The starting design is a 119-residue nanobody (VHH) that sits along a beta strand of its target, an outer membrane autotransporter from an unclassified Brucella. Every structure and binding effect described here is computed, and none is measured.

Target sequence, which may be one domain of the protein: MTLGAGTATITTDGGKTAQFSNKLTGSGTLAVSGSGTLILSAANDYSGNTTIANGSTLQLGDGSTDGSLAGNVANAGTLTFHNQNGTTFAGEISGAGSLVQNGTGALTLSGDSQSFAGTTTVSGSSLLVSGKLGAR

Starting design: EVQLQESGGGLVQAGGSLRLSCAASGRTISGYNMGWFRQAPGKEREFVAEISSDGGMRYYADSVKGRFTISRDNAKNTVYLQMNSLKPEDTAVYYCAARRPRSEEFDYWGQGTQVTVSS

Residues are numbered sequentially along each chain, without an antibody numbering scheme. The binder uses CDR2 and the neighbouring framework, with its Arg58, Tyr60 and Asp62 making backbone-to-backbone hydrogen bonds to target Gln19, Thr17 and Gly15, respectively, much as paired strands do.

Side chains fill in around this pairing. Binder Met57 rests on target Phe20, binder Tyr59 on target Ala18, and binder Phe47 on target Lys16. The binder's Asp62 lies against target Gly15 and Lys16, and both it and binder Lys65 hydrogen-bond to target Thr17.

Each design makes one replacement in the template, meaning the best binder so far, beginning with the starting design.

## Design 1: M57I

What happens when M57I puts a branched hydrophobic side chain in CDR2?

Result: Predicted affinity falls sharply. Binder Met57 lies against target Phe20, whereas the isoleucine design cannot be placed reliably on the target. Both residues are hydrophobic, so the loss suggests that methionine's reach and flexibility matter. The template keeps Met57.

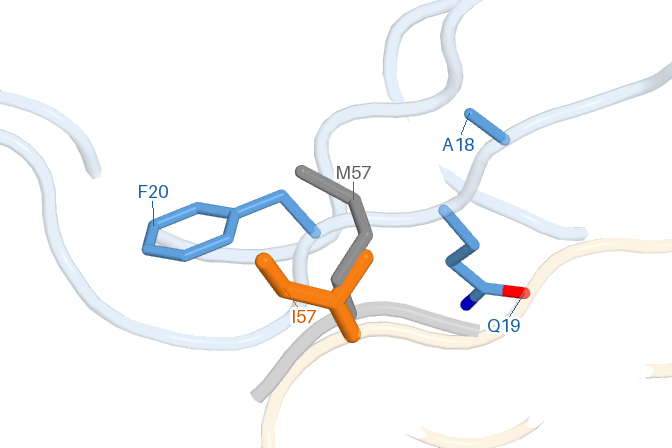
M57I is overlaid on the template's pose, with the old side chain in gray, the new one in orange, and target Ala18, Gln19 and Phe20 in blue. Dashes in these pictures mark polar contacts in a single prediction; the description keeps to bonds found in a majority of the models.

## Design 2: R58N

How does the binder respond to R58N, which trades a long, charged side chain for a short amide?

Result: There is a large fall in predicted affinity. Binder Arg58 pairs its backbone with target Gln19, and with asparagine no dependable arrangement emerges. Asparagine offers the same backbone groups but is less inclined to form a strand, which may unsettle the pairing.

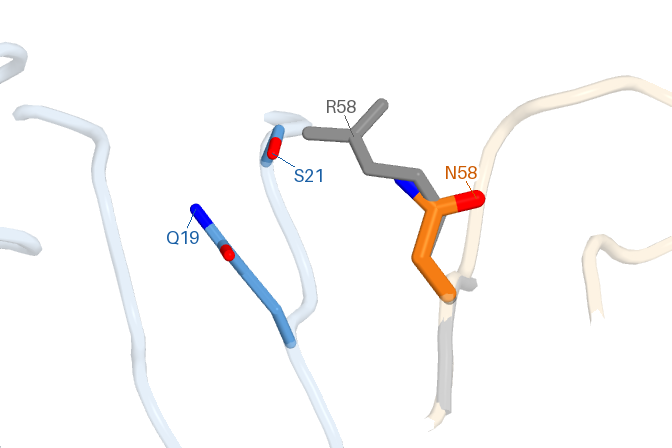
R58N is laid onto the template's pose beside target Gln19 and Ser21.

## Design 3: Y59D

What does Y59D do by exchanging a CDR2 aromatic ring for a small acid?

Result: Predicted affinity falls steeply, and the template is unchanged. Binder Tyr59 covers target Ala18, but the aspartate design's position is uncertain. A plausible cause is the cost of stripping water from a charged group next to alanine's nonpolar methyl.

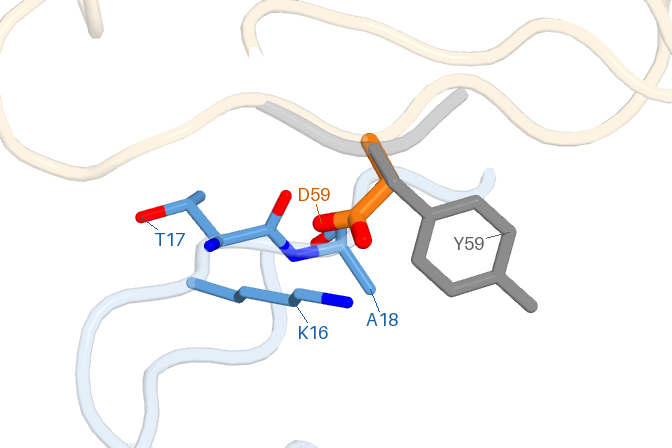
Y59D is superimposed on the template's pose near target Lys16, Thr17 and Ala18.

## Design 4: R58L

How does an uncharged, hydrophobic side chain fare in R58L?

Result: Predicted affinity rises, and Leu58 enters the template. Leucine keeps arginine's backbone bond to target Gln19, while binder Lys65 switches its hydrogen bond from target Thr17 to Gln19. Leucine may support the paired backbone better, though its effect cannot be separated from that switch.

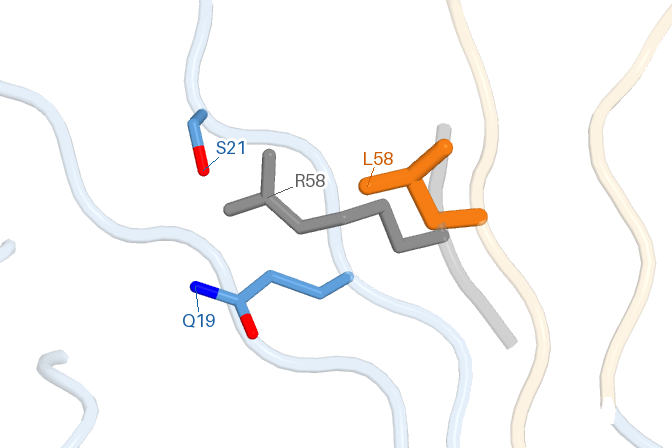
R58L is shown with target Gln19 and Ser21.

## Design 5: M57G

What follows when M57G removes the methionine side chain altogether?

Result: Predicted affinity falls far below the template's. Glycine has nothing to replace methionine's contact with target Phe20, and the binder finds no well-defined placement. Lost hydrophobic contact and a looser backbone could both contribute. Met57 stays.

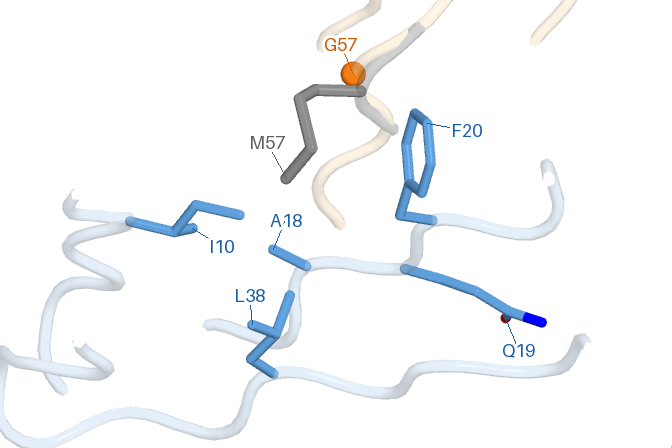
M57G is overlaid on the template's pose among target Ile10, Ala18, Gln19, Phe20 and Leu38.

## Design 6: Y59W

What is the effect of a larger aromatic side chain, through Y59W?

Result: Predicted affinity holds about level, so the template keeps Tyr59. Tryptophan rests on target Ala18 as tyrosine does, while binder Lys65 loses its hydrogen bond to target Gln19. The larger ring system appears to be tolerated without finding a new partner.

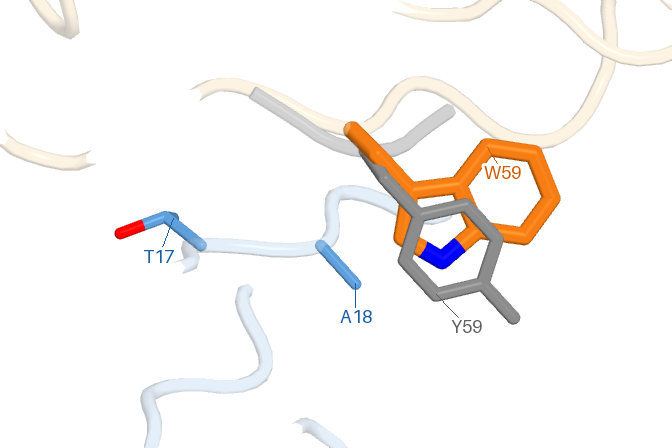
Y59W appears beside target Thr17 and Ala18.

## Design 7: L58G

How does L58G, with the most flexible residue in place of leucine, compare?

Result: The fall in predicted affinity is large, and Leu58 remains. The template's backbone bond from this position to target Gln19 gives way to an uncertain interface. Glycine can make such a bond in principle, but its freedom of movement probably makes an extended strand more costly to hold.

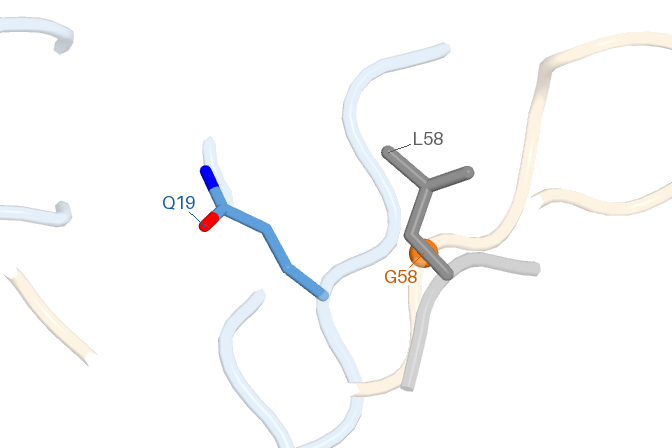
L58G is shown next to target Gln19.

## Design 8: M57F

What comes of giving binder position 57 an aromatic ring with M57F?

Result: Predicted affinity falls heavily, and the template retains Met57. Methionine fits against target Phe20, but the phenylalanine design has no trustworthy placement. Although two aromatic rings can pack well together, this site seems to need a slimmer chain that can bend.

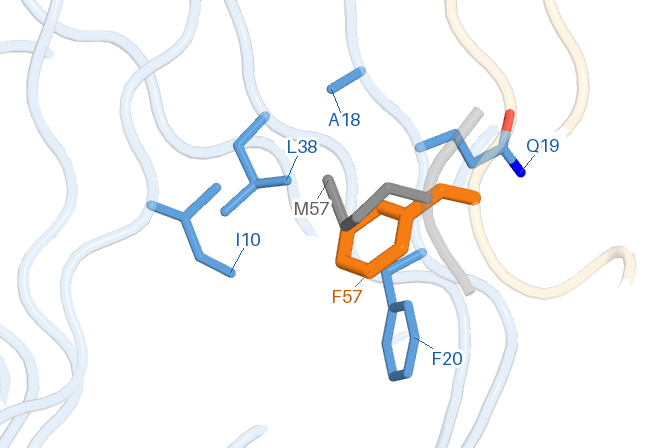
M57F is drawn with target Ile10, Ala18, Gln19, Phe20 and Leu38.

## Design 9: Y59E

What happens with Y59E, whose acid reaches one carbon farther than aspartate's?

Result: Predicted affinity falls by a wide margin, leaving Tyr59 in place. Tyrosine's contact with target Ala18 has no reliable counterpart in the new design. Target Lys16 is nearby, yet neither acid appears to profit from it, which suggests that the charge is the difficulty at either length.

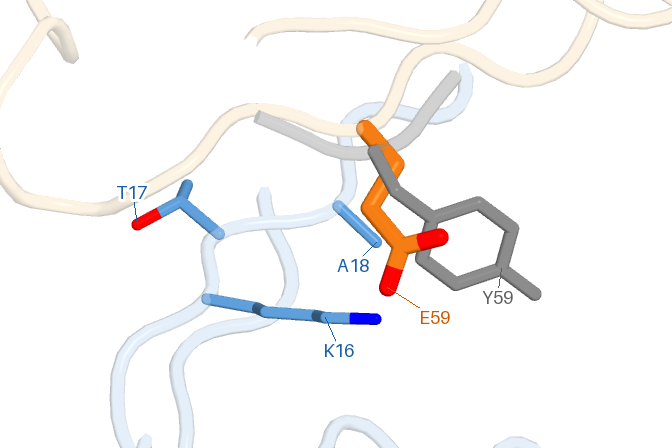
Y59E is seen alongside target Lys16, Thr17 and Ala18.

## Design 10: G56I

How does G56I play out, adding a branched side chain at a CDR2 glycine?

Result: Predicted affinity falls sharply, so Gly56 is kept. This binder glycine only grazes target Gln19 and Phe20, and with isoleucine the binder's position becomes unclear. Those faint contacts do not explain the loss, though branching next to the backbone may disturb the loop's shape.

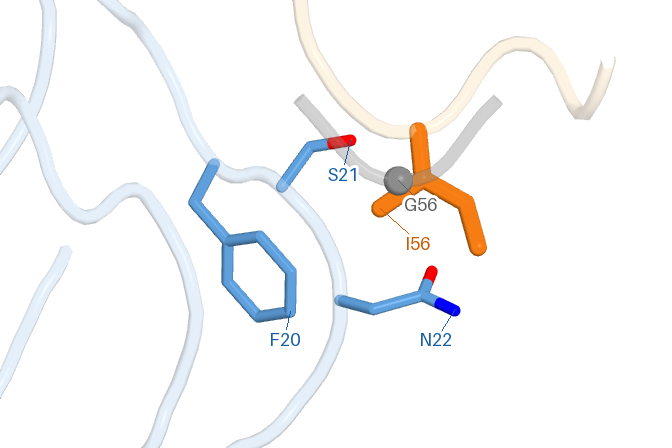
G56I is shown with target Phe20, Ser21 and Asn22.

## Design 11: L58V

What does L58V change by shortening the side chain and moving its branch toward the backbone?

Result: Predicted affinity rises, and the template takes Val58. The backbone bond to target Gln19 is present before and after, so no new contact accounts for the gain. Valine's strong preference for strands is a likely reason, consistent with the losses for asparagine and glycine here.

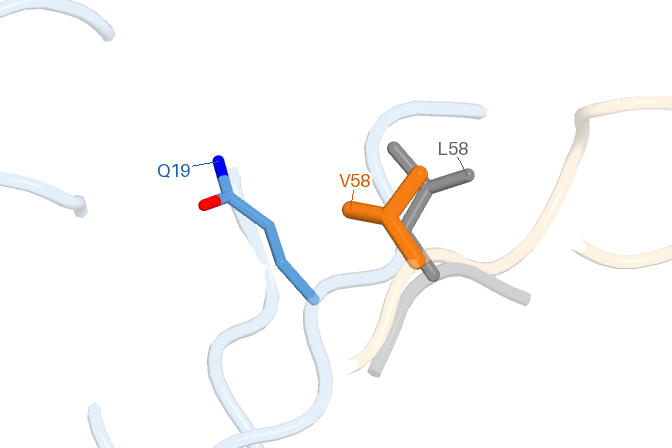
L58V appears next to target Gln19.

## Design 12: Y59A

What happens when Y59A trims the tyrosine to a methyl group?

Result: A steep fall in predicted affinity leaves the template as it is. The binder shifts on the target, and its Ala59 touches target Ile10, whereas Tyr59 touches target Ala18. A lone methyl may be too little to hold the original alignment.

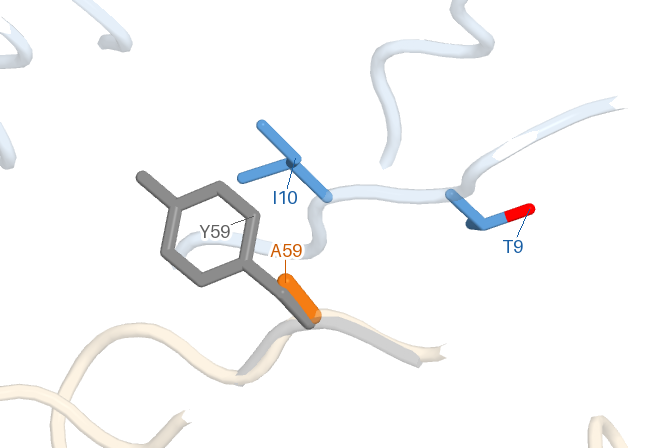
Y59A is shown near target Thr9 and Ile10, with the old binder laid onto the new pose.

## Design 13: M57F with Val58

How does M57F behave now that its neighbour in the binder is Val58?

Result: Again predicted affinity falls a long way, and Met57 is retained. Methionine's contact with target Phe20 is exchanged for a complex with no dependable geometry. The same outcome beside both leucine and valine points to the ring itself as the poor fit.

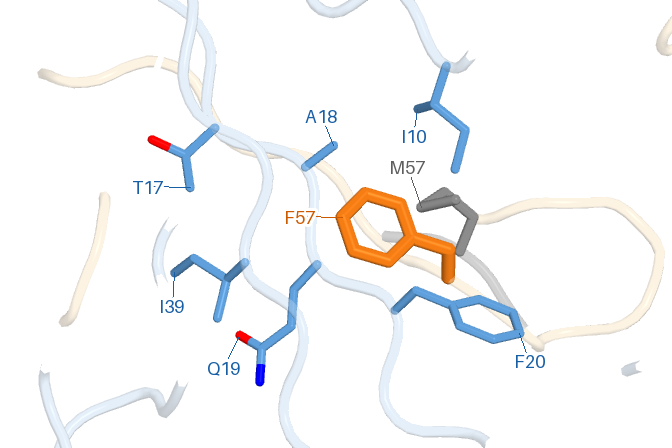
M57F is laid onto the template's pose among target Ile10, Thr17, Ala18, Gln19, Phe20 and Ile39.

## Design 14: G56R

What is the effect of a long, positively charged side chain, introduced by G56R?

Result: Predicted affinity falls greatly, and the replacement is dropped. Binder Gly56 skims the target from Gln19 to Asn22, while the arginine design cannot be positioned with certainty. Charge near target Phe20 or lost backbone freedom might be responsible, but the contacts do not settle it.

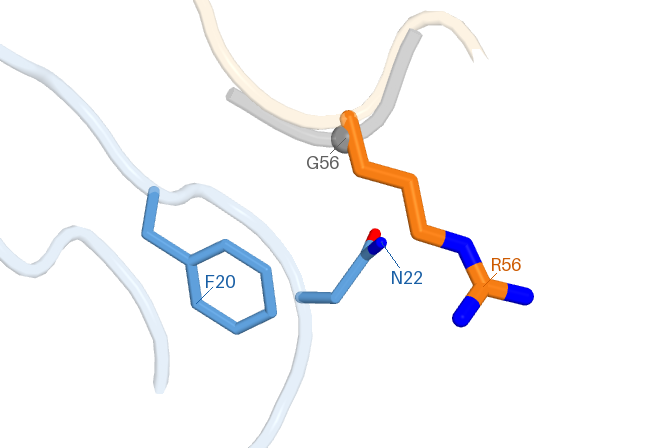
G56R is overlaid on the template's pose by target Phe20 and Asn22.

## Design 15: Y59T

How does Y59T fare, with a small, branched, hydroxyl-bearing residue in place of the ring?

Result: Predicted affinity rises sharply, and Thr59 joins the template. Threonine preserves tyrosine's contact with target Ala18 and also meets target Lys16. Nearby, binder Gly56 gains a backbone-to-backbone hydrogen bond with target Ser21, and binder Met57 reaches target Leu38.

Threonine is uncharged, favors strands and offers more packing surface than alanine. Being far smaller than tyrosine, it may let the two chains settle closer and extend their pairing.

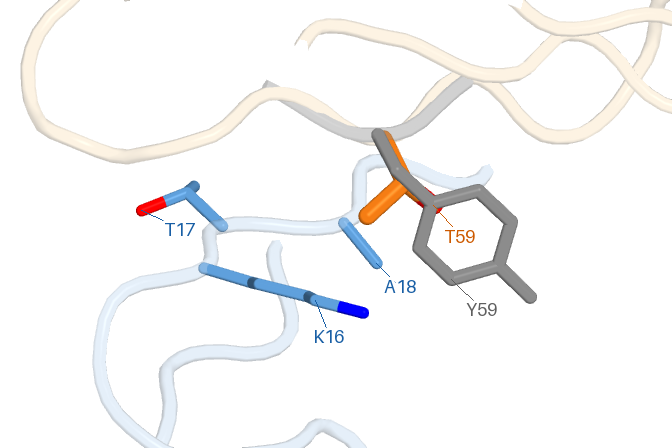
Y59T is drawn with target Lys16, Thr17 and Ala18.

## Design 16: G56W

What follows when G56W swaps the smallest residue for the largest?

Result: Predicted affinity rises, and Trp56 is carried forward. It keeps glycine's backbone pairing with target Ser21, adds a hydrogen bond from its own backbone to that serine, and lies against target Phe20, Ser21 and Asn22. The broad, flat indole probably helps by covering surface that glycine leaves open. The isoleucine and arginine designs lack Thr59, so the contrast with them may reflect the template as well as the side chain.

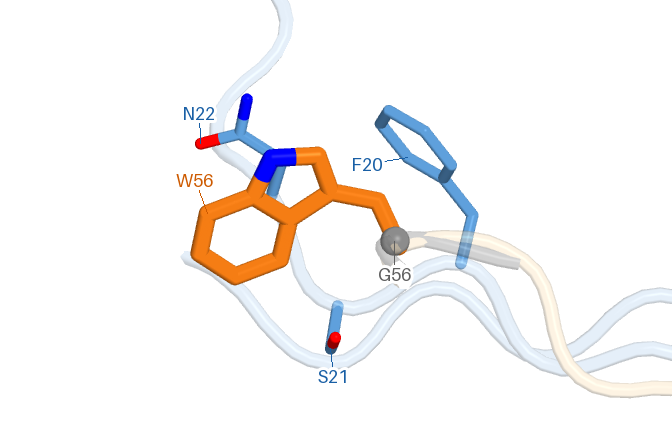
G56W appears with target Phe20, Ser21 and Asn22.

## Design 17: T59R

What does a positive charge do at binder position 59, in T59R?

Result: Predicted affinity falls steeply, so Thr59 stays. Threonine nestles against target Lys16 and Ala18, whereas the arginine design has no convincing placement. Its long, charged side chain may be repelled by the lysine and, like the acids, be ill suited to the alanine.

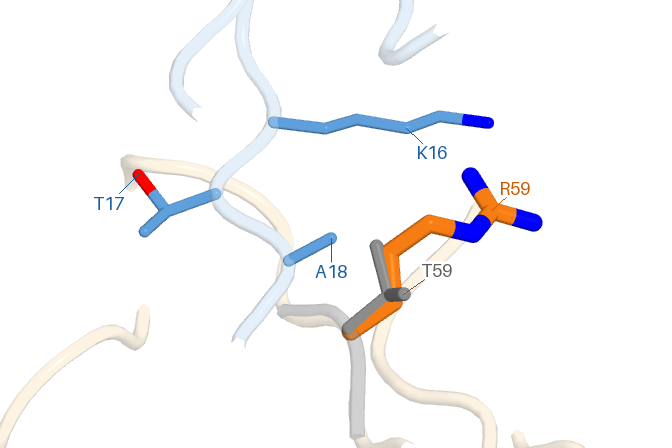
T59R is superimposed on the template's pose beside target Lys16, Thr17 and Ala18.

## Which design is best overall?

The best is Design 16, which carries G56W+R58V+Y59T relative to the start. Its predicted affinity is far above the starting design's, and its interface is modelled with confidence.

Final design: EVQLQESGGGLVQAGGSLRLSCAASGRTISGYNMGWFRQAPGKEREFVAEISSDGWMVTYADSVKGRFTISRDNAKNTVYLQMNSLKPEDTAVYYCAARRPRSEEFDYWGQGTQVTVSS

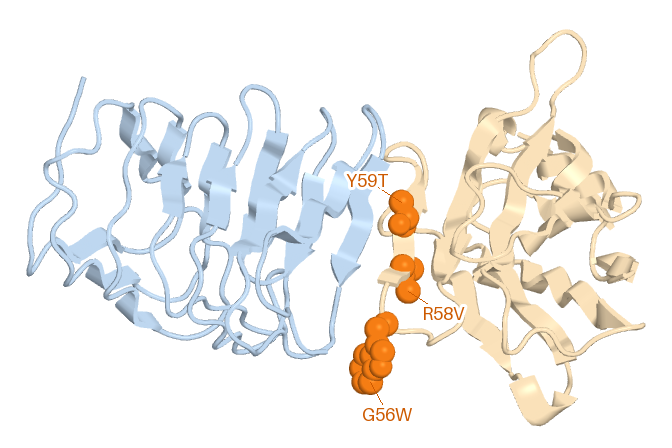
The whole final complex shows the target in pale blue and the binder in pale orange, with the side chains of G56W+R58V+Y59T as orange spheres.

## What does this target want from a binder?

The predictions favor a binder that pairs its backbone with the target from Gly15 to Ser21, through binder positions 56, 58, 60 and 62. Framework residues Phe47, Tyr60, Asp62 and Lys65 hold the end at target Gly15 to Thr17, though no replacement tests their preferences.

In the binder's CDR2, position 57 favors flexible, hydrophobic methionine, which in the final design contacts target Ile10, Phe20 and Leu38. Position 58 favors a nonpolar strand former, with valine ahead of leucine and leucine ahead of arginine. Position 59 does best with compact, neutral threonine against target Lys16 and Ala18, while tyrosine and tryptophan are tolerated. With Thr59 present, position 56 favors tryptophan across target Phe20 to Asn22.

The predictions argue against isoleucine, phenylalanine or glycine at binder position 57, poor strand formers at 58, and alanine or either charge at 59. Isoleucine and arginine at 56 are also disfavored, at least alongside Tyr59.